Designing a nanobody against a KTSC domain-containing protein

The target is a KTSC domain-containing protein from Bacteroidota: MQQFTQQQINEALAKIETLDHYTMCRYWRFAPAGTEIYFRNDLPTGEAFKNRLFNHFGGFTPEISKSIGWG

The starting nanobody, numbered sequentially along its chain, is: QGQLVESGGGLVQPGGSLRLSCADAGDDLSIYDTAWYRQAPGKERELVARIDPGGITDYADFVKGRFTISRDNAKSTLYLQMNSLKPEDTAMYYCARLDPPPNRTLYWGQGTRVTVSA

Predicted starting complex, target first:
Amino acid sequence: MQQFTQQQINEALAKIETLDHYTMCRYWRFAPAGTEIYFRNDLPTGEAFKNRLFNHFGGFTPEISKSIGWG
Amino acid sequence: QGQLVESGGGLVQPGGSLRLSCADAGDDLSIYDTAWYRQAPGKERELVARIDPGGITDYADFVKGRFTISRDNAKSTLYLQMNSLKPEDTAMYYCARLDPPPNRTLYWGQGTRVTVSA
């Protein structure tokens, strides 16, 4: 499993608060290179990412789902 | 680790209908991409239908409007309504969930058998 420093974790937590709804849905669906830290359930970044996407933004909307497509 | 459990399969005559159900006892299916796959004897597993968390669906060409995938978020249950069944629909039907990265894994249930014969 990829290792992350505490500095990397802290920077990712701050970055999560700047991500917009569309971008977070794209990351969730496709997990592009460089997003691995956001999906670590053993790190606070995983929970923070899910909380912003699903609680703050309310999850996927039909419009966003249609726009990002199935890949 | 969750366990996907399919149900609703059975023996049906051509032209008949069945409704398959899938539940995950350990997790909320509403936040995942989810799908139904099928595997007939001697063939590879193939996508039947999929639905994303936003409710957008995709169907294999062979479905031709006969099947409908849906999800009841309150019950965390995935469904496949199968109408106008044909003998070629005979297969083991599997519920699937796509886990998010880093474990981008298609996770399967045990399957439910559908047999369509006169």
């Amino acid at each position: 499993m990829q290792q992350f420093t505490q500095q990397q974790i802290n920077e990712a937590l701050a970055k999560i608060e700047t991500l917009d709804h569309y971008t977070m849905c794209r990351y969730w669906r496709f997990a592009p290179a460089g997003t691995e830290i956001y999906f670590r359930n053993d790190l606070p970044t995983g929970e923070a990412f899910k909380n912003r996407l699903f609680n703050h933004f309310g999850g996927f909307t039909p419009e966003i789902s249609k726009s990002i497509g199935w890949g | 680790q969750g366990q996907l459990v399919e149900s609703g399969g059975g023996l049906v005559q051509p032209g008949g209908s069945l409704r398959l159900s899938c539940a995950d006892a350990g997790d909320d299916l509403s936040i995942y991409d989810t799908a139904w796959y099928r595997q007939a004897p001697g063939k590879e597993r193939e996508l039947v239908a999929r639905i994303d968390p936003g409710g957008i669906t995709d169907y294999a060409d062979f479905v031709k409007g006969r099947f409908t995938i849906s999800r009841d978020n309150a019950k965390s249950t995935l469904y496949l309504q199968m109408n106008s069944l044909k003998p070629e629909d005979t297969a083991m039907y599997y519920c699937a969930r796509l886990d998010p990265p880093p474990n981008r894994t298609l996770y399967w249930g045990q399957g439910t058998r559908v047999t369509v014969s006169a």

Every structure and binding outcome here is a computed prediction, and none has been measured in an assay.

Does the nanobody substitution I56L make it less effective at binding the target? No, it is predicted to be more effective. The starting design has no reliable placement on the target, whereas this candidate settles with L56, in CDR2, against target S65, G69 and W70. Leucine and isoleucine are the same size but branch at different points, so shape probably makes the difference. This candidate becomes the current lead.

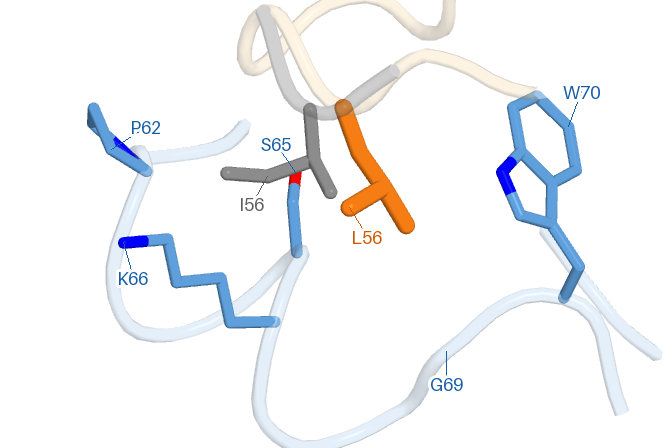
I56L beside target P62, S65, K66, G69 and W70, with the old side chain gray, the new one orange and the target's residues blue. The close-ups each come from a single predicted structure, whose polar contacts are dashed; only those that persist from model to model count as bonds in the text.

What happens to binding if we introduce R50G? Predicted binding falls sharply. In the current lead, R50 of CDR2 lies against target W70, and with glycine there the nanobody has no dependable pose. Arginine often pairs well with a tryptophan ring, and removing the side chain probably takes that support away.

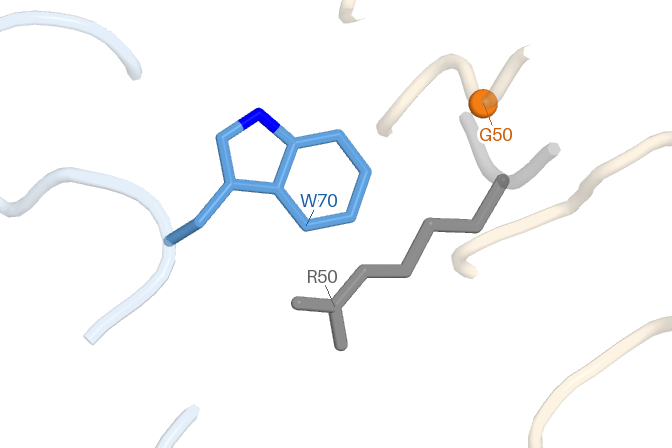
R50G beside target W70.

Does R50Y bring stronger binding than the current lead has? No, modelled binding is far weaker. The arginine that meets target W70 is again gone, and the placement is again uncertain. An aromatic ring might seem a natural partner for tryptophan, but it apparently cannot replace arginine's reach, flexibility or positive charge.

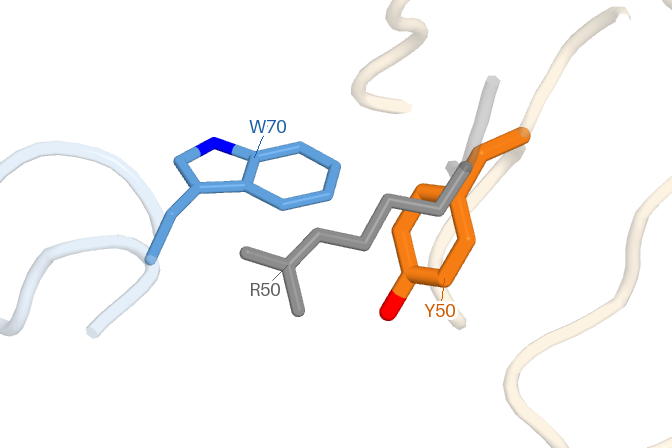
R50Y beside target W70.

Is R50H+P100A expected to increase affinity? No, a decrease is expected. The pair replaces both the arginine at target W70 and a CDR3 proline that rests on target W28 and F39, and no trustworthy pose results. The earlier candidates cast suspicion on the loss of R50, but the two substitutions cannot be judged separately.

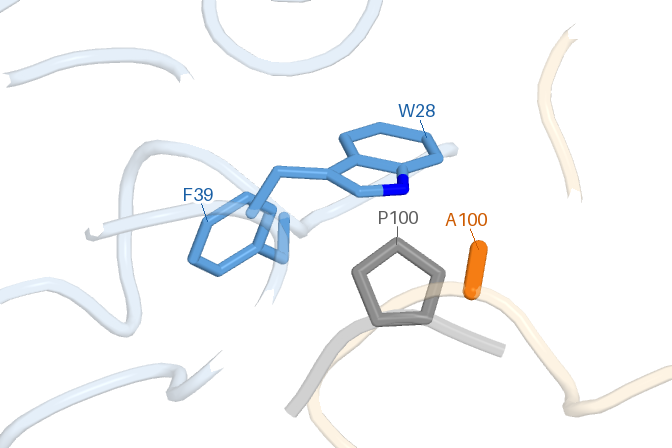
P100A beside target W28 and F39.

Could Y32Q+R50Y be a favorable change? No, it is predicted to be strongly unfavorable. In the current lead, Y32 of CDR1 contacts target W28 and the nanobody's R50 contacts target W70, while this candidate cannot be placed with confidence. R50Y is already very damaging alone, so we learn little about Y32Q.

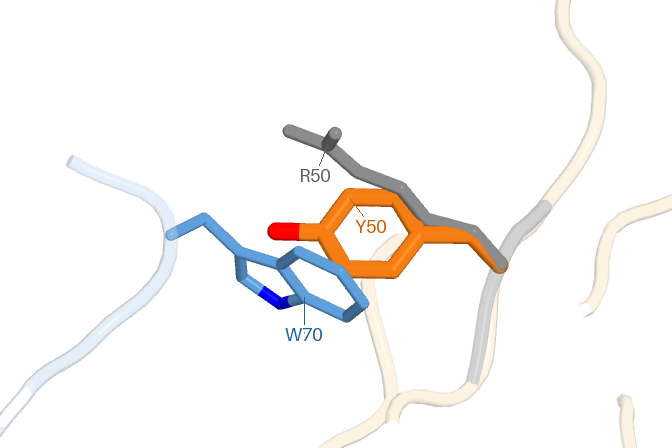
R50Y beside target W70, with the variant laid onto the earlier design's pose.

Does T57M make the nanobody less effective? No, it is predicted to be about equally effective. Threonine and methionine at this CDR2 position both merely graze target W70, which may be why the choice matters little. Elsewhere, the nanobody's P101 gains contact with target F39, while its Y32, P100 and P102 lose contact with target W28, F39 and E36, respectively. The substitution is not carried forward.

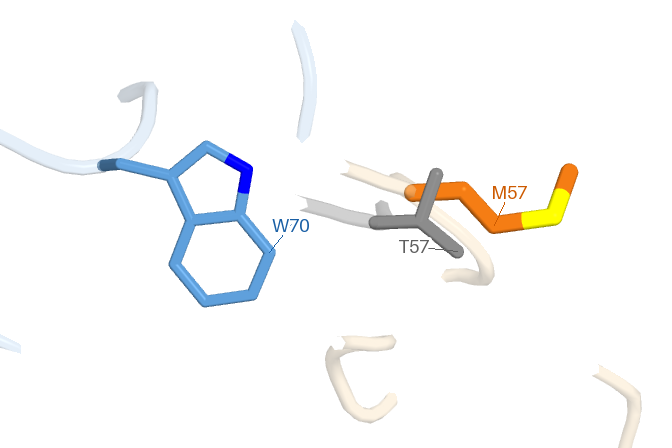
T57M beside target W70.

If we introduce L56D+R104N, what happens to binding? It decreases in the prediction, and the pose becomes uncertain. Aspartate puts a charge where leucine covers target S65, G69 and W70, plausibly a poor match for a patch that includes a large hydrophobic ring. R104 of CDR3 only brushes target R29 beforehand, although its replacement may contribute too.

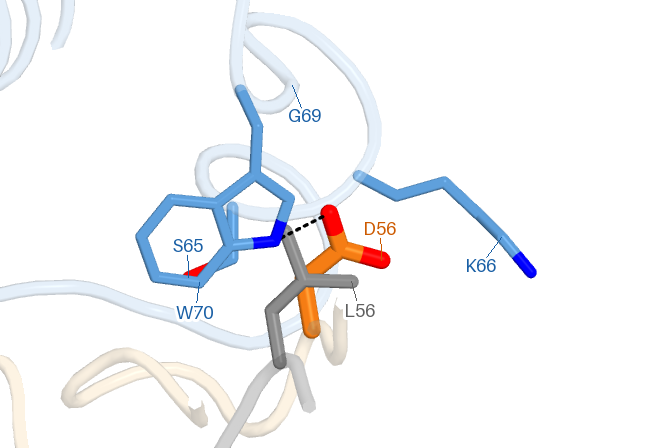
L56D beside target S65, K66, G69 and W70.

Does G54Y give stronger binding than the current lead? No, computed binding weakens. G54 of CDR2 sits just within reach of target F60, T61, P62 and S65, and with tyrosine there no convincing pose emerges. The loop probably passes too close to the target to accommodate a bulky ring.

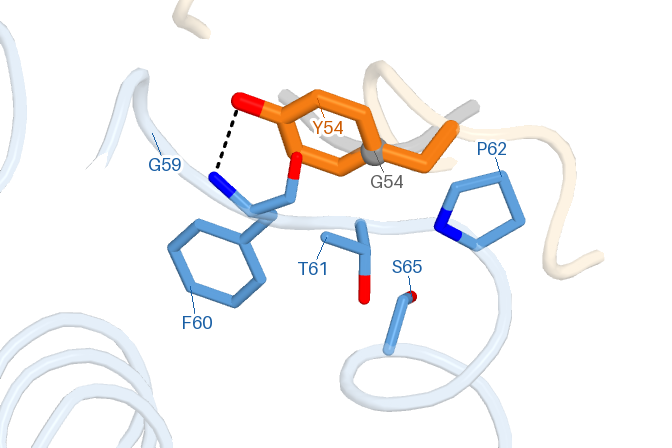
G54Y beside target G59, F60, T61, P62 and S65.

Should we expect P101G to increase affinity? Yes, a large increase is expected. P101 of CDR3 presses against target F30 and A31, whereas glycine only skims target A31 and F39. These lighter contacts do not explain the gain, though exchanging rigid proline for flexible glycine may let the loop settle more comfortably. The current lead now carries I56L+P101G.

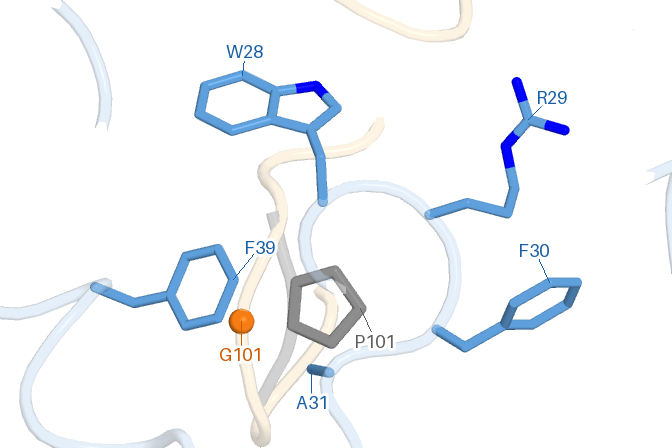
P101G beside target W28, R29, F30, A31 and F39.

Would you call D52W+P100M favorable for binding? The prediction is strongly unfavorable, with no reliable pose. D52 of CDR2 lies against target R29 and W70, forming a salt bridge with that arginine and a hydrogen bond to target S65. Tryptophan is much larger and cannot make the salt bridge. That is a plausible cause, but the proline at target W28 and F39 changes too, so neither substitution can take the blame alone.

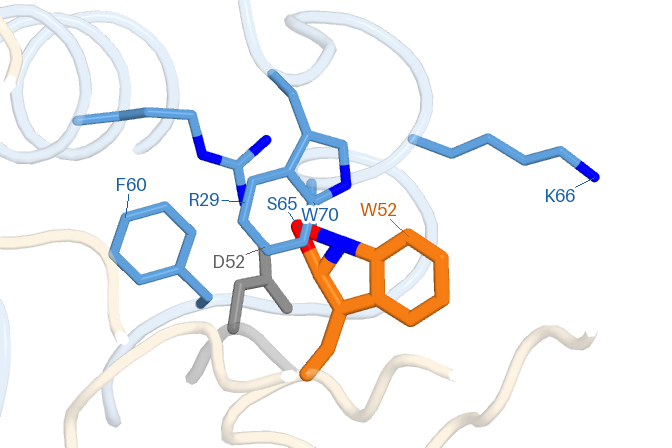
D52W beside target R29, F60, S65, K66 and W70.

Does L56A leave the nanobody less effective? Yes, it is predicted to be far less effective. Leucine spans target S65, G69 and W70, while alanine reaches only S65. Taken with the isoleucine and aspartate variants, this suggests that the site needs a hydrophobic side chain with both leucine's length and its shape.

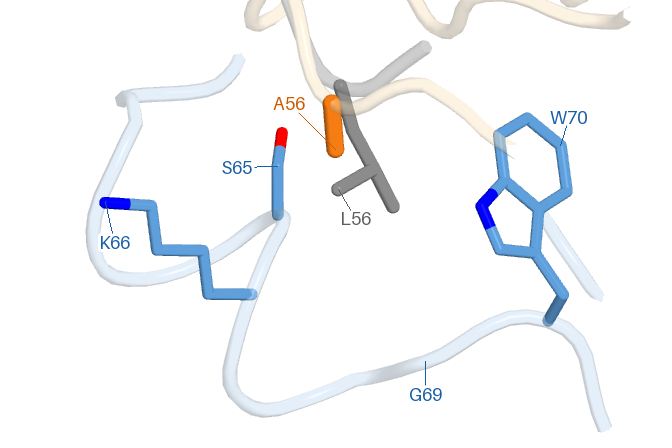
L56A beside target S65, K66, G69 and W70.

What does P100E do to binding? Predicted binding drops steeply. Glutamate keeps proline's contacts with target W28 and F39 and adds a hydrogen bond to target N41 and a salt bridge with target K50. Meanwhile, the nanobody's P102 leaves target F39, and its R104 trades a hydrogen bond to the backbone of target R29 for contact with target A31. The new polar bonds may not repay the cost of disturbing the loop and holding a charge against aromatic rings.

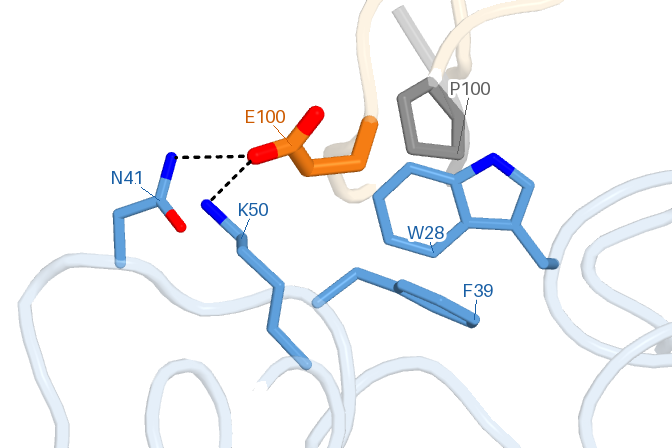
P100E beside target W28, F39, N41 and K50.

Does P100W strengthen binding relative to the current lead? No, modelled binding weakens. Tryptophan retains target W28 and F39 as partners and extends to target N41, G46 and K50, but the nanobody's P102 loses target E36 and F39. The large ring seems to win its extra surface at the expense of the rest of the loop.

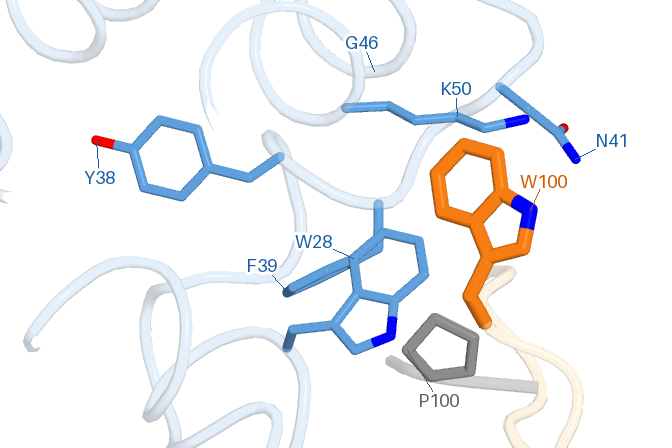
P100W beside target W28, Y38, F39, N41, G46 and K50.

Is P53R expected to raise affinity? No, a large decrease is expected. P53 of CDR2 rests on target F60, whereas arginine meets target F54 instead. The pose shifts, and the backbone of the nanobody's G54 loses its hydrogen bond to target S65. Proline probably both suits the aromatic surface and holds the loop in position for that bond.

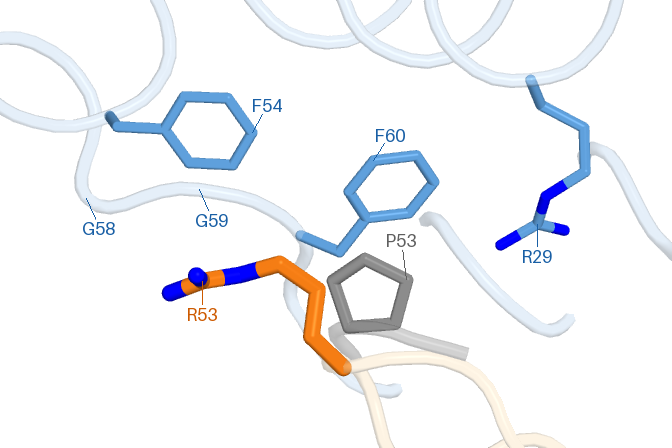
P53R beside target R29, F54, G58, G59 and F60.

Is D33Y+G54A a favorable change? It is predicted to be roughly neutral. D33 of CDR1 contacts target R29 and W70, with a salt bridge to the arginine. Tyrosine gives up that bridge but keeps both contacts and adds target W28 and F60. Alanine meets target F60 and T61 in place of glycine's backbone hydrogen bond to target S65.

Elsewhere, the nanobody's D52 loses its contact and salt bridge with target R29, its L56 loses target G69, and its R104 brings a positive charge near the equally positive target R29. Broader packing may be offsetting poorer electrostatics. The current lead stays as it is.

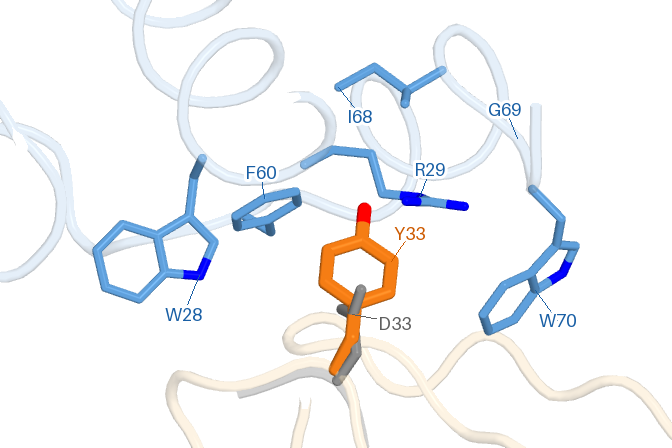
D33Y beside target W28, R29, F60, I68, G69 and W70.

Does D33I+P100A make the nanobody less effective? No, it is predicted to be more effective. Isoleucine stays against target R29 and W70 without aspartate's salt bridge, and alanine keeps proline's contacts with target W28 and F39. The nanobody's P102 loses target E36. A hydrophobic side chain may suit the target's tryptophan ring and arginine stem, and alanine may relax CDR3, but neither substitution is tested alone. Both join the current lead.

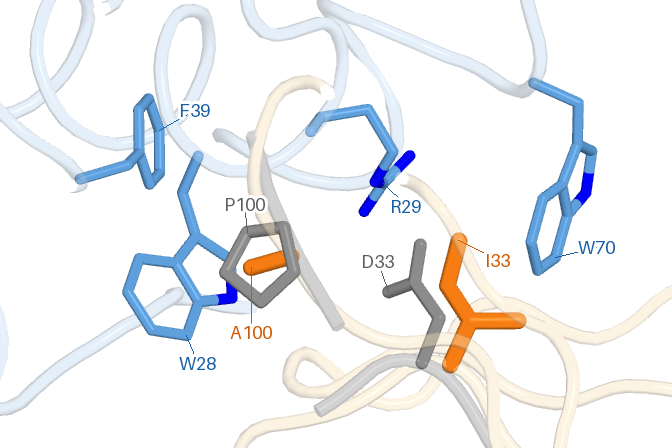
D33I+P100A beside target W28, R29, F39 and W70.

What happens if we introduce G55T+G101F? Predicted binding decreases greatly. G55 of CDR2 lightly touches target S65, while threonine finds no consistent partner. In CDR3, glycine's glancing contacts with target W28, A31 and F39 give way to phenylalanine lying against target F39 and N41. The nanobody's R104 gains target A31, but its A100 loses target W28 and its P102 loses target F39. The ring may displace its neighbors, although G55T could share the blame. Neither substitution is kept.

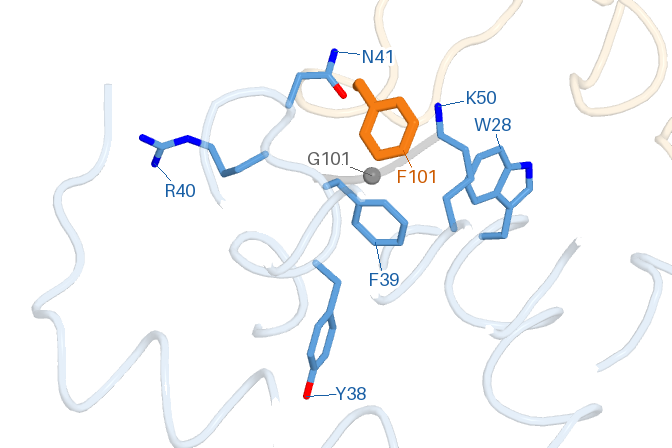
G101F beside target W28, Y38, F39, R40, N41 and K50, with the old binder laid onto the new pose.

The best design overall carries D33I+I56L+P100A+P101G. It is predicted to bind far better than the starting nanobody, with moderate confidence in the modelled interface. Its sequence is: QGQLVESGGGLVQPGGSLRLSCADAGDDLSIYITAWYRQAPGKERELVARIDPGGLTDYADFVKGRFTISRDNAKSTLYLQMNSLKPEDTAMYYCARLDAGPNRTLYWGQGTRVTVSA

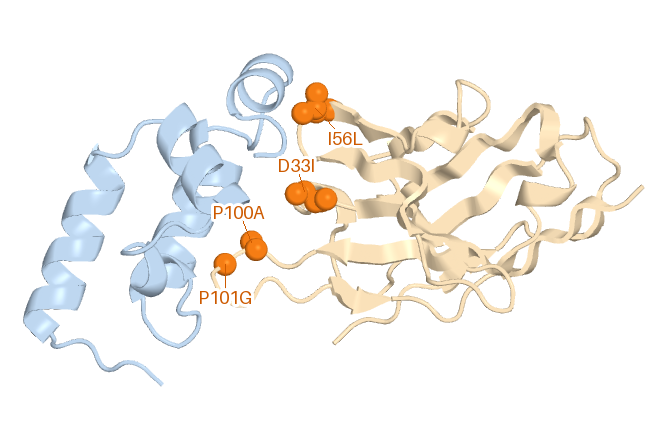
The whole final complex, with the target pale blue, the nanobody pale orange and the side chains that differ from the start as orange spheres.

The predictions favor a binder that covers two aromatic patches on this target. Around target W70, the nanobody gathers I33, R50, D52, L56 and D58. The clearest preferences are for arginine at position 50 and leucine at 56, while position 33 accepts a hydrophobic side chain and can do without a salt bridge. The nanobody's D52 supplies a salt bridge to target R29 and a hydrogen bond to target S65. Next to it, the favored loop is compact, with proline at 53 against target F60 and a small residue at 54, where glycine's backbone also bonds to target S65.

At the other patch, the nanobody's I31, Y32 and A100 meet target W28, and its A100 and P102 meet target F39. Its I31 also touches target F54 and makes a backbone hydrogen bond to target W28, and its R104 bonds to the backbone of target R29. Here the predictions favor a small nonpolar side chain at position 100 and glycine at 101.

They disfavor replacing the nanobody's R50, shortening its L56, or putting arginine at position 53, glutamate at 100, or a bulky ring at 54 or 100. Extra contacts at one position are a poor guide when neighboring residues lose theirs.